# Remodelling a nanobody paratope against a DUF7455 domain

The target, the DUF7455 domain-containing protein from an Actinomycetota bacterium: MQEVTETEQEVTASSSQTAPLTAGDRCDSCGAQAYVRATLVFGELLFCLHHATLNKEALAANTLHWHDESDKLLAR

The starting binder, a nanobody (VHH): QVQLVESGGGLVQPGGRLRLSCAASGFVGDYYRMQWYRQSPGTERELVAAIFALDGTTDYGDSVKGRFTISRDNAKTTVYLEMNSLKPEDTATYYCSARQFRVDYWGRGTQVTVSS

The two are predicted to dock like this:
Amino acid sequence: MQEVTETEQEVTASSSQTAPLTAGDRCDSCGAQAYVRATLVFGELLFCLHHATLNKEALAANTLHWHDESDKLLAR
Amino acid sequence: QVQLVESGGGLVQPGGRLRLSCAASGFVGDYYRMQWYRQSPGTERELVAAIFALDGTTDYGDSVKGRFTISRDNAKTTVYLEMNSLKPEDTATYYCSARQFRVDYWGRGTQVTVSS
């Protein structure tokens, strides 16, 4: 019995904005492992969860996409 | 066009202090990390200090922690490196550097010499 969940994820997986983050991706603020990619008009910033939370409001007006992988740590 | 201009280098005695300045222009908003690197002849450049302009988070190389302080002015156009308790091993060319959107920018460097 298989549920087709790939259809909804297909939309999110069609862009580099949703590419998975790896251990080599480092927070632009502190250098720790990044779990968030903020895509702006002019480029991208990467953040650990702490600095993502700290900077999210300040970035909101200029953010085209907010890719957050914390769901991977919380979800099974 | 991004430009970085360092100043404040010179000759100082051991135990002395200096303040380096980096005047920065051409960046998009506060979406950049400013850095000081240093290099002695025959060695690799090493990170001395960094500050992320948007949130003010700082980082320091282990050899300078407690002696050097990075800061920026209220207008966020100039970044400073306060160097205290200077040692002969701090002798190097100090470079202001910045990273914005995965592109690195470099100043031409300023010489710091710590000698009696």
């Amino acid at each position: 019995m298989q549920e087709v969940t790939e259809t909804e994820q297909e939309v999110t997986a069609s862009s580099s904005q949703t590419a998975p983050l790896t251990a080599g991706d480092r927070c632009d603020s502190c250098g720790a492992q990044a779990y968030v990619r903020a895509t702006l008009v002019f480029g991208e910033l990467l953040f650990c969860l702490h600095h993502a939370t700290l900077n999210k409001e300040a970035l909101a007006a200029n953010t085209l996409h907010w890719h957050d992988e914390s769901d991977k740590l919380l979800a099974r | 066009q991004v430009q970085l201009v360092e100043s404040g280098g010179g000759l100082v005695q051991p135990g002395g202090r200096l303040r380096l300045s980096c005047a920065a222009s051409g960046f998009v908003g506060d979406y950049y990390r400013m850095q000081w690197y240093r290099q002695s002849p025959g060695t690799e450049r090493e990170l001395v200090a960094a500050i992320f302009a948007l949130d003010g988070t700082t980082d320091y190389g282990d050899s300078v922690k407690g002696r050097f302080t990075i800061s920026r002015d209220n207008a966020k156009t100039t970044v400073y490196l306060e160097m205290n308790s200077l040692k002969p091993e701090d002798t190097a060319t100090y470079y202001c550097s910045a990273r914005q959107f995965r592109v690195d920018y470099w100043g031409r460097g300023t010489q710091v010499t710590v000698s009696s």

Residues were numbered sequentially along each chain. Every structure and every effect on binding described here was computed by a predictive model; none was measured at the bench.

## The site and the starting paratope

The site combined three surfaces of the target: a loop from Cys27 to Gly31, a largely hydrophobic stretch from Leu40 to Phe47, and a helical face presenting His51, Asn55, Leu59 and Asn62.

In the starting model, CDR1 of the binder placed Val28 on target Phe42 and Tyr31 on target Leu40, Leu45 and Leu59, with a hydrogen bond from Tyr31 to Asn62. Binder Arg33 hydrogen-bonded to the backbone of target Ser29. In CDR2, Phe52 covered Asp28, Ser29, Leu45 and Phe47, Leu54 met Asn55 and Leu59, and Asp55 hydrogen-bonded to Ser29 and Asn55. Thr57 hydrogen-bonded to Ser29 and His51. In CDR3, Phe101 lay against Phe42, Gly43 and Leu45.

Each round applied its mutations to the template, the best-ranked design so far. Mutations were carried forward only when the new design ranked better.

## CDR1 and CDR2 at the loop and strands

Were R33G, F52S and L54P made together, recognition of the target was predicted to deteriorate sharply. The model no longer placed the binder reliably, so no new contacts could be read. The template had used Arg33 to reach the backbone of Ser29, Phe52 to cover the loop and strands, and Leu54 to touch the helix. Replacing the broad aromatic ring of Phe52 with a small polar serine probably contributed, although the three changes were not separated.

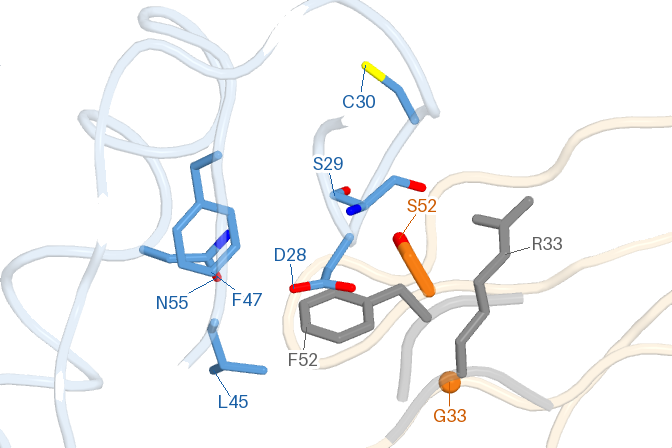
Close-up of F52S and R33G laid onto the earlier design's pose, with old side chains in gray, new ones in orange and target residues Asp28, Ser29, Cys30, Leu45, Phe47 and Asn55 in blue. In every panel, a dashed line is a polar contact in that particular model; a bond that most other predictions lack is treated as absent in the text.

What was modelled in round 2 was V28T, D55S and F101W, and the combination appeared to impair binding severely. Val28 had rested on Phe42, Asp55 had hydrogen-bonded to Ser29 and Asn55, and Phe101 had packed against Phe42, Gly43 and Leu45. None of the replacements could be located with confidence. Tryptophan is bulkier than phenylalanine and may have fitted poorly at position 101, but the shared result left this open.

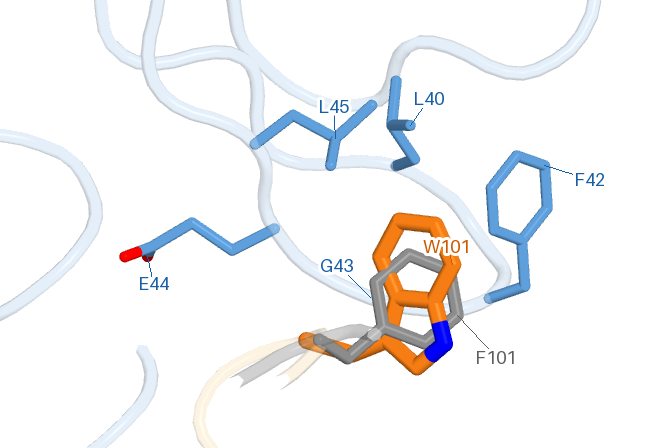
Close-up of F101W with target residues Leu40, Phe42, Gly43, Glu44 and Leu45.

In comparison to the template, the binder carrying Y31R and F52W showed a large predicted loss of affinity for the target. Tyr31 had sat among Leu40, Leu45 and Leu59 while hydrogen-bonding to Asn62; Phe52 had covered the loop and Phe47. The variant gave no dependable interface. A charged arginine among leucines was the likelier burden, since tryptophan at position 52 at least preserved aromatic character.

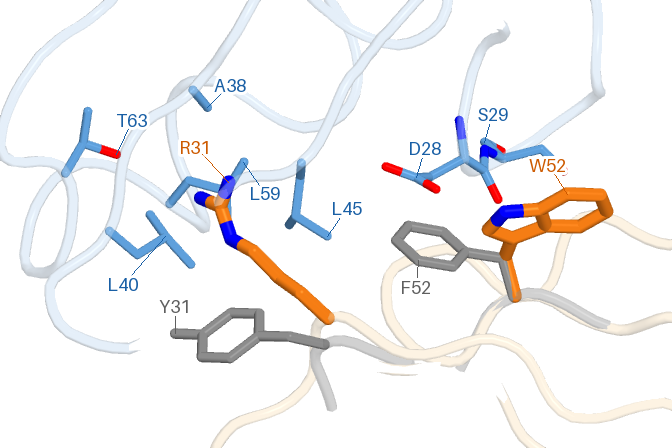
Close-up of F52W and Y31R laid onto the earlier design's pose, with target residues Asp28, Ser29, Ala38, Leu40, Leu45, Leu59 and Thr63.

Were V28T, R33L and F52M made, recognition of the target was again predicted to deteriorate sharply. The mutations touched the Phe42 contact, the hydrogen bond to the Ser29 backbone and the aromatic cover over Asp28, Ser29, Leu45 and Phe47. The model could not settle on a binding arrangement. Methionine is hydrophobic but has no aromatic ring, which may have mattered at position 52; the effects of the other two changes remained entangled with it.

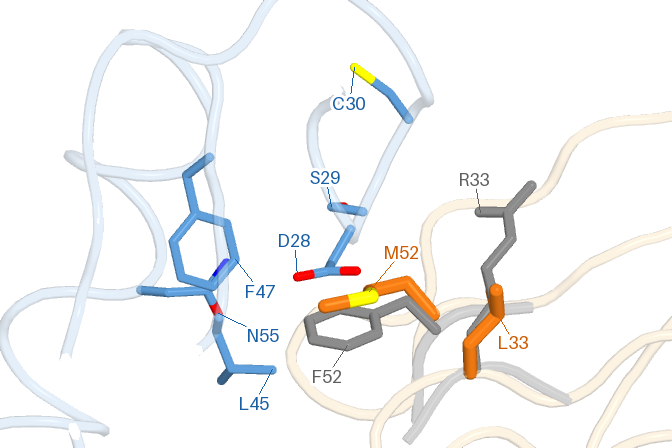
Close-up of F52M and R33L laid onto the earlier design's pose, with target residues Asp28, Ser29, Cys30, Leu45, Phe47 and Asn55.

## CDR3 beside Phe42 and Gly43

What was modelled next was Y31M with F101P, and the pair appeared to impair binding to the target severely. Tyr31 had joined the leucines to Asn62, and Phe101 had covered Phe42, Gly43 and Leu45. Both aromatic rings were removed, a plausible reason for the loss of a trustworthy pose, though neither change was tested alone.

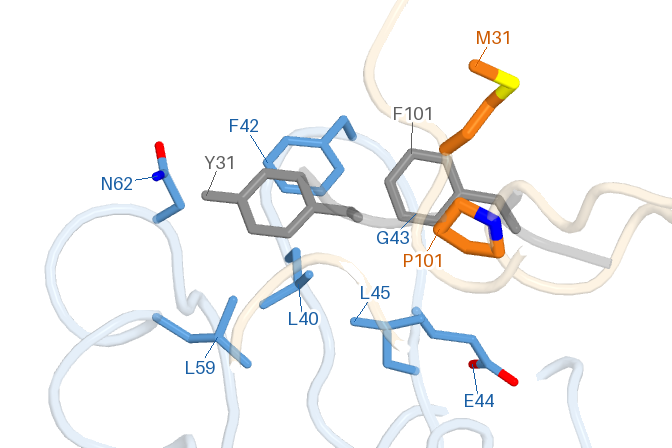
Close-up of F101P and Y31M with target residues Leu40, Phe42, Gly43, Glu44, Leu45, Leu59 and Asn62.

In comparison to the template, the binder carrying D55N, F101I and R102T showed a large predicted loss of affinity. Asp55 had hydrogen-bonded to Ser29 and Asn55, Phe101 had packed beside Phe42, and Arg102 had only grazed target Leu46. No reliable replacement contacts emerged. Isoleucine kept position 101 hydrophobic but not aromatic, which suggested that greasiness alone might not suffice there.

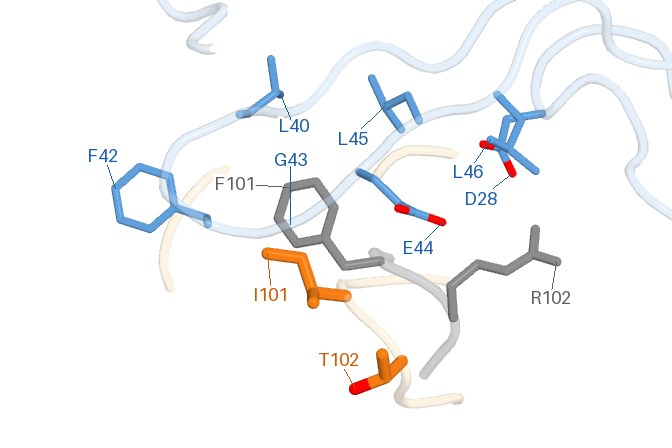
Close-up of F101I and R102T laid onto the earlier design's pose, with target residues Asp28, Leu40, Phe42, Gly43, Glu44, Leu45 and Leu46.

Were V28W, Y31L and R33W made, recognition of the target was expected to deteriorate sharply. Val28 had touched Phe42, Tyr31 had spanned the leucines and Asn62, and Arg33 had hydrogen-bonded to the Ser29 backbone. All three new side chains lacked a confident position. Leucine at position 31 could pack but could not hydrogen-bond through its side chain, a possible cost; the round did not show whether either tryptophan was harmful.

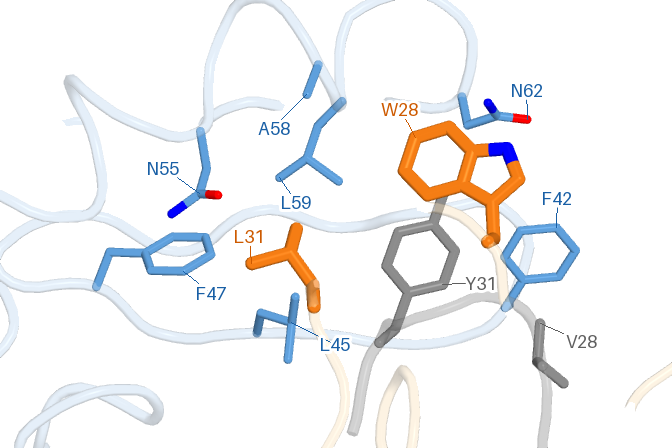
Close-up of Y31L and V28W with target residues Phe42, Leu45, Phe47, Asn55, Ala58, Leu59 and Asn62.

What was modelled in round 8 was Y31T, F52I and F101S, and the trio appeared to impair binding severely. These positions had supplied aromatic contacts to the leucines, to the Asp28–Ser29 loop with Phe47, and to Phe42, respectively. The predicted complex lost its definition. Removing all three rings at once probably stripped away much of the hydrophobic packing, without revealing which ring mattered most.

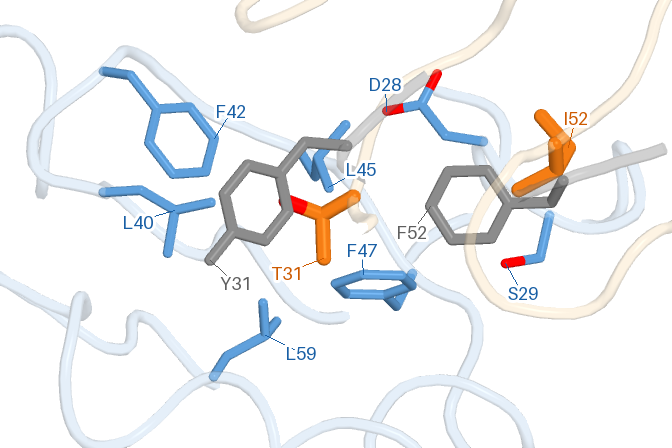
Close-up of Y31T and F52I with target residues Asp28, Ser29, Leu40, Phe42, Leu45, Phe47 and Leu59.

In comparison to the template, the binder carrying L54V, F101N and R102D showed a large predicted loss of affinity for the target. Binder Leu54 had met Asn55 and Leu59, Phe101 had covered Phe42, Gly43 and Leu45, and Arg102 had brushed Leu46. No firm interface was recovered. Polar asparagine was probably a poor chemical substitute for phenylalanine beside Phe42, although the other mutations may also have contributed.

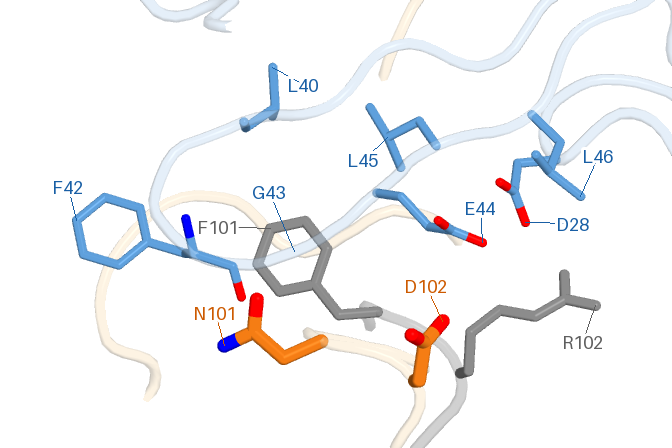
Close-up of F101N and R102D laid onto the earlier design's pose, with target residues Asp28, Leu40, Phe42, Gly43, Glu44, Leu45 and Leu46.

Were D55E, F101T and R102L made, recognition of the target was predicted to deteriorate sharply. Glutamate kept the negative charge that Asp55 had brought near Ser29 and Asn55, but was longer. Threonine replaced the ring over Phe42 and Gly43, while leucine removed the charge of Arg102 near Leu46. With no clear placement to inspect, the small, ring-free threonine offered a reasonable but unproven explanation.

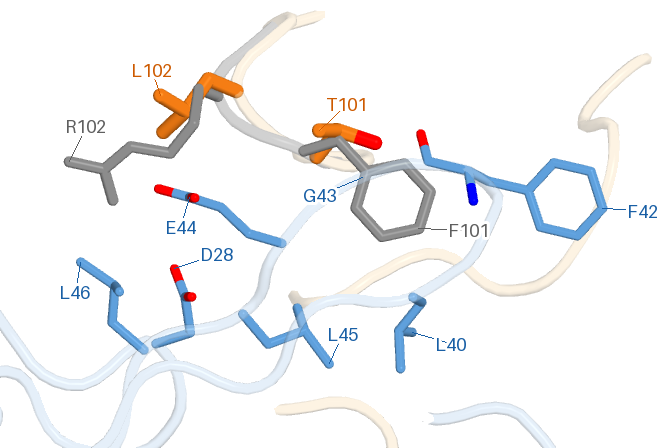
Close-up of F101T and R102L laid onto the earlier design's pose, with target residues Asp28, Leu40, Phe42, Gly43, Glu44, Leu45 and Leu46.

## CDR1 between the strands and the helix

What was modelled in round 11 was V28S with Y31F, and the pair appeared to impair binding severely. Here the contacts could still be read. Ser28 remained against Phe42, as Val28 had been, and Phe31 kept Leu40, Leu45 and Leu59 while adding Phe42. The hydrogen bond to Asn62 was gone, as expected when tyrosine loses its hydroxyl. That loss may have contributed, but the largely preserved packing did not fully explain so large a decline.

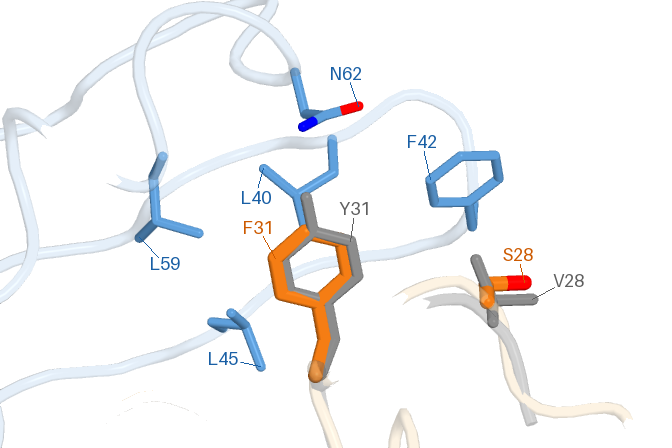
Close-up of Y31F and V28S with target residues Leu40, Phe42, Leu45, Leu59 and Asn62.

In comparison to the template, the binder carrying R33T, F52Y and R102G showed a large predicted loss of affinity. Arg33 had reached the Ser29 backbone, Phe52 had covered the loop and strands, and Arg102 had grazed Leu46. The variant yielded no dependable contacts. Tyrosine retained an aromatic ring at position 52, so the loss could not simply be assigned to missing aromaticity; the contacts offered no clearer cause.

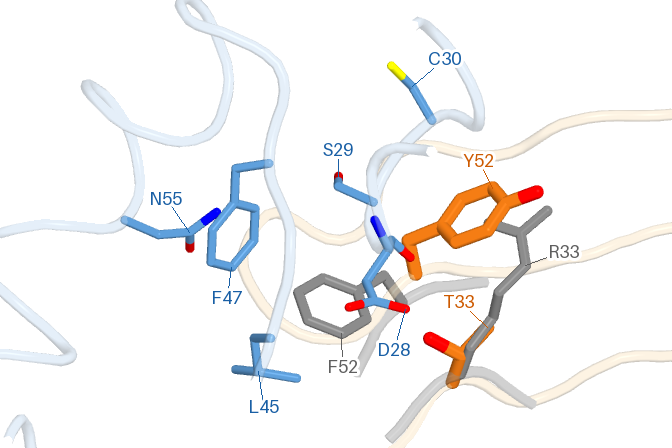
Close-up of F52Y and R33T laid onto the earlier design's pose, with target residues Asp28, Ser29, Cys30, Leu45, Phe47 and Asn55.

## CDR2 along Ser29

Were F52Y, L54Q and D55S made, recognition of the target was predicted to improve plainly. All three mutations entered the template.

The pose shifted. Tyr52 kept Asp28 and Ser29 but exchanged Leu45 and Phe47 for Cys30 and Gly31. Gln54 replaced leucine's packing on Asn55 and Leu59 with hydrogen bonds to Ser29 and Asn55, while also packing on Ser29. Ser55 gave up the contacts of Asp55 with target Leu54 and Asn55; instead, its side chain hydrogen-bonded to the backbone of Ser29, its own backbone paired with that of Ser29, and it packed on Cys30.

Unmutated residues moved too. Tyr31 left Leu40 and Asn62, gained Phe47, and now packed on and hydrogen-bonded to Asn55. Arg33 lost its bond to Ser29, so that bond was evidently not indispensable in the model. The polar side chains of Gln54 and Ser55 probably suited the polar surface around Ser29, but the gain belonged to the combination.

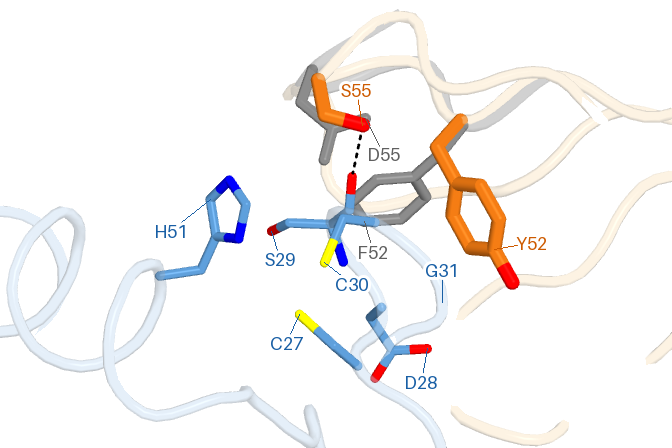
Close-up of F52Y and D55S, with the old binder laid onto the new pose and target residues Cys27, Asp28, Ser29, Cys30, Gly31 and His51.

What was modelled on this new template was Y31M with S55K, and the pair appeared to impair binding severely. Tyr31 had contacted Leu45, Phe47, Asn55 and Leu59, while Ser55 had held Ser29 and Cys30. Neither new side chain had a trustworthy position. Long, charged lysine was a marked departure from compact serine and may have disturbed the loop contact; the loss of Tyr31 was an equally live possibility.

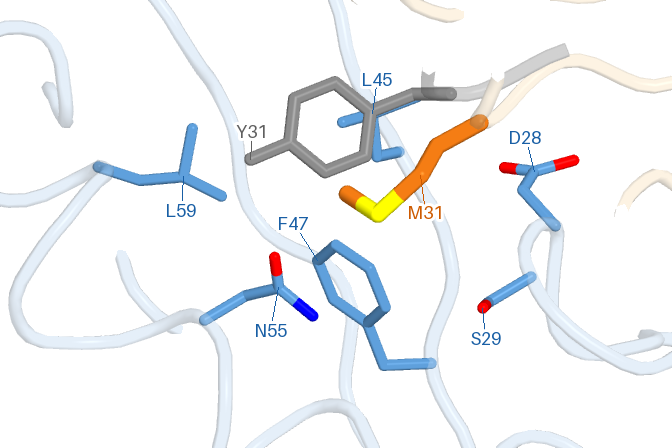
Close-up of Y31M with target residues Asp28, Ser29, Leu45, Phe47, Asn55 and Leu59.

In comparison to the template, the binder carrying Y32R and Y52D showed a large predicted loss of affinity for the target. Tyr32 had only skimmed Asp28, whereas Tyr52 had packed along Asp28, Ser29, Cys30 and Gly31. The binding arrangement became unreliable. Aspartate removed the ring at position 52 and placed negative charge near target Asp28, a likely source of repulsion, though Y32R was not isolated.

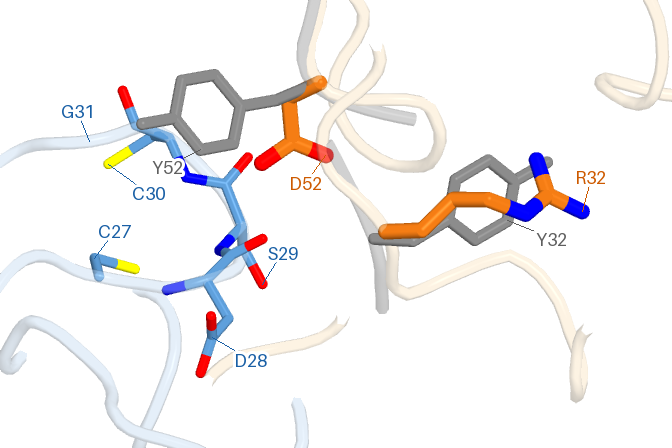
Close-up of Y52D and Y32R laid onto the earlier design's pose, with target residues Cys27, Asp28, Ser29, Cys30 and Gly31.

Were Y31H and F101W made, recognition of the target was predicted to deteriorate sharply. Tyr31 had linked Leu45, Phe47 and Leu59 to Asn55, and Phe101 had covered Phe42, Gly43, Glu44 and Leu45. No settled pose remained. Both replacements were aromatic, so aromaticity alone was not enough; a mismatch in size was possible at either position.

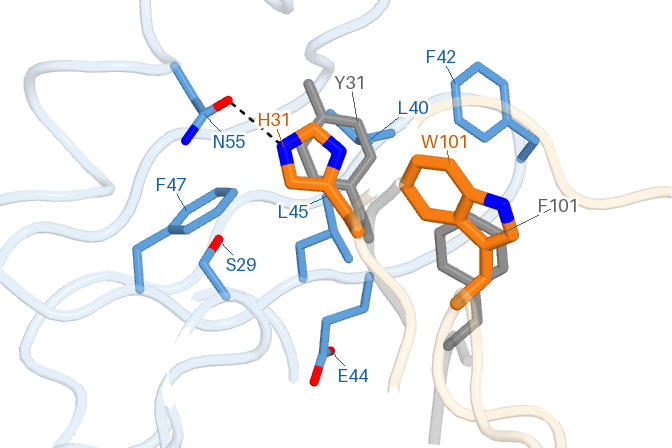
Close-up of Y31H and F101W with target residues Ser29, Leu40, Phe42, Glu44, Leu45, Phe47 and Asn55.

What was modelled in round 17 was Y31F, Q54L and S55E, and the trio appeared to impair binding severely. The template had used Tyr31 and Gln54 to hydrogen-bond to Asn55, and Gln54 and Ser55 to engage Ser29. The variant had no confidently defined contacts. Leucine could not replace the side-chain hydrogen bonds of Gln54, which probably hurt, but Y31F and the charged Glu55 were introduced at the same time.

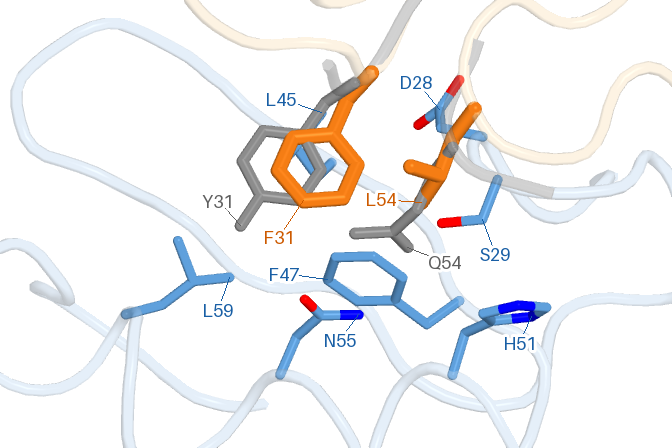
Close-up of Y31F and Q54L with target residues Asp28, Ser29, Leu45, Phe47, His51, Asn55 and Leu59.

## Both ends of the hydrophobic surface

In comparison to the template, the binder carrying V28W and Y52W showed a plain predicted gain in affinity for the target. Both mutations were carried forward. Val28 had touched only Phe42; Trp28 also reached Leu40 and Leu59. At the other end, Trp52 kept Ser29, Cys30 and Gly31 but released Asp28. Phe101, itself unchanged, gained Leu40.

The larger hydrophobic surface of Trp28 offered a natural explanation, although Y52W came with it. Both tryptophans had appeared earlier in losing combinations, each beside a replacement of Tyr31 and on the original template. Their value therefore seemed to depend on their surroundings.

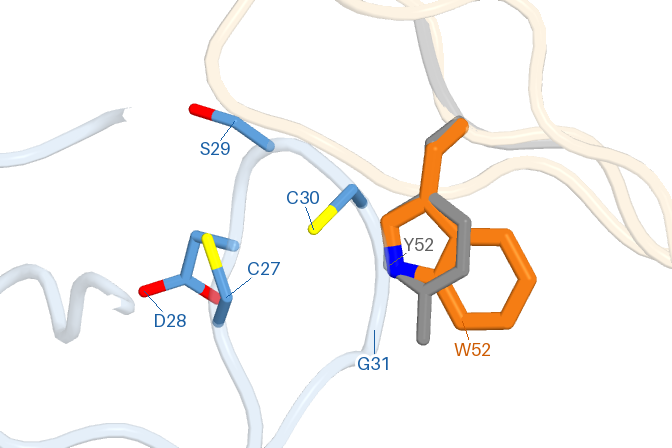
Close-up of Y52W with target residues Cys27, Asp28, Ser29, Cys30 and Gly31.

Were Y31F and M34A made, recognition of the target was predicted to deteriorate, plainly but less drastically than in the earlier losses. Phe31 kept the packing of Tyr31 on Leu45, Phe47, Asn55 and Leu59 but lost the hydrogen bond to Asn55. Position 34 made no steady contact with the target before or after. The missing hydroxyl was the most visible cause, but an indirect effect of M34A could not be excluded. The template was retained.

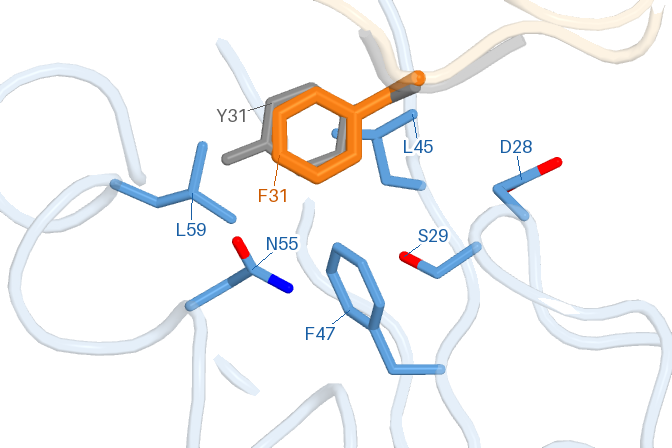
Close-up of Y31F with target residues Asp28, Ser29, Leu45, Phe47, Asn55 and Leu59.

## The complete interface

The best design overall was the template from round 18, combining V28W, F52W, L54Q and D55S relative to the start, and it was predicted to bind far better than the starting nanobody: QVQLVESGGGLVQPGGRLRLSCAASGFWGDYYRMQWYRQSPGTERELVAAIWAQSGTTDYGDSVKGRFTISRDNAKTTVYLEMNSLKPEDTATYYCSARQFRVDYWGRGTQVTVSS

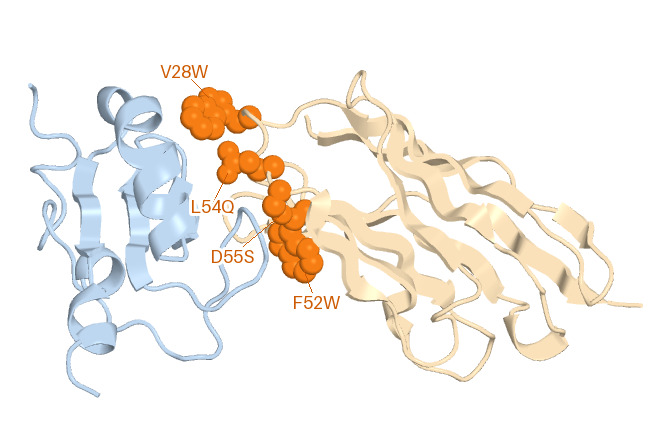
The whole final complex, with the target in pale blue, the binder in pale orange and the side chains that differ from the start as orange spheres.

## What this target wants from a binder

The predictions favored an aromatic and hydrophobic paratope with a small, polar patch facing Ser29. At position 28, tryptophan served best, spreading across target Leu40, Phe42 and Leu59; serine and threonine appeared only in losing combinations. At position 31, tyrosine was favored because it joined hydrophobic packing to a hydrogen bond with Asn55. Every replacement accompanied a loss, including phenylalanine, which preserved the packing wherever its contacts could be read.

Position 52 favored a flat aromatic side chain along Ser29, Cys30 and Gly31. Tyrosine and then tryptophan accompanied gains, but neither rescued every combination, while serine, methionine, isoleucine and aspartate occurred only in losses. Glutamine at position 54 suited Ser29 and Asn55 through hydrogen bonding, and compact serine at position 55 suited the Ser29 backbone. Lysine and glutamate at position 55 were best avoided, with the caution that neither was tested alone.

In CDR3, Phe101 was best left in place against Leu40, Phe42, Gly43 and Leu45: polar, small, aliphatic and larger aromatic replacements all accompanied large losses. Arg102, which packed on target Glu44 in the final model, was also prudent to keep, since opposite charges suit each other there, but its individual contribution was never isolated. Arg33 was less clear-cut: its original hydrogen bond proved dispensable in the model, yet no replacement was found in a better-ranked design.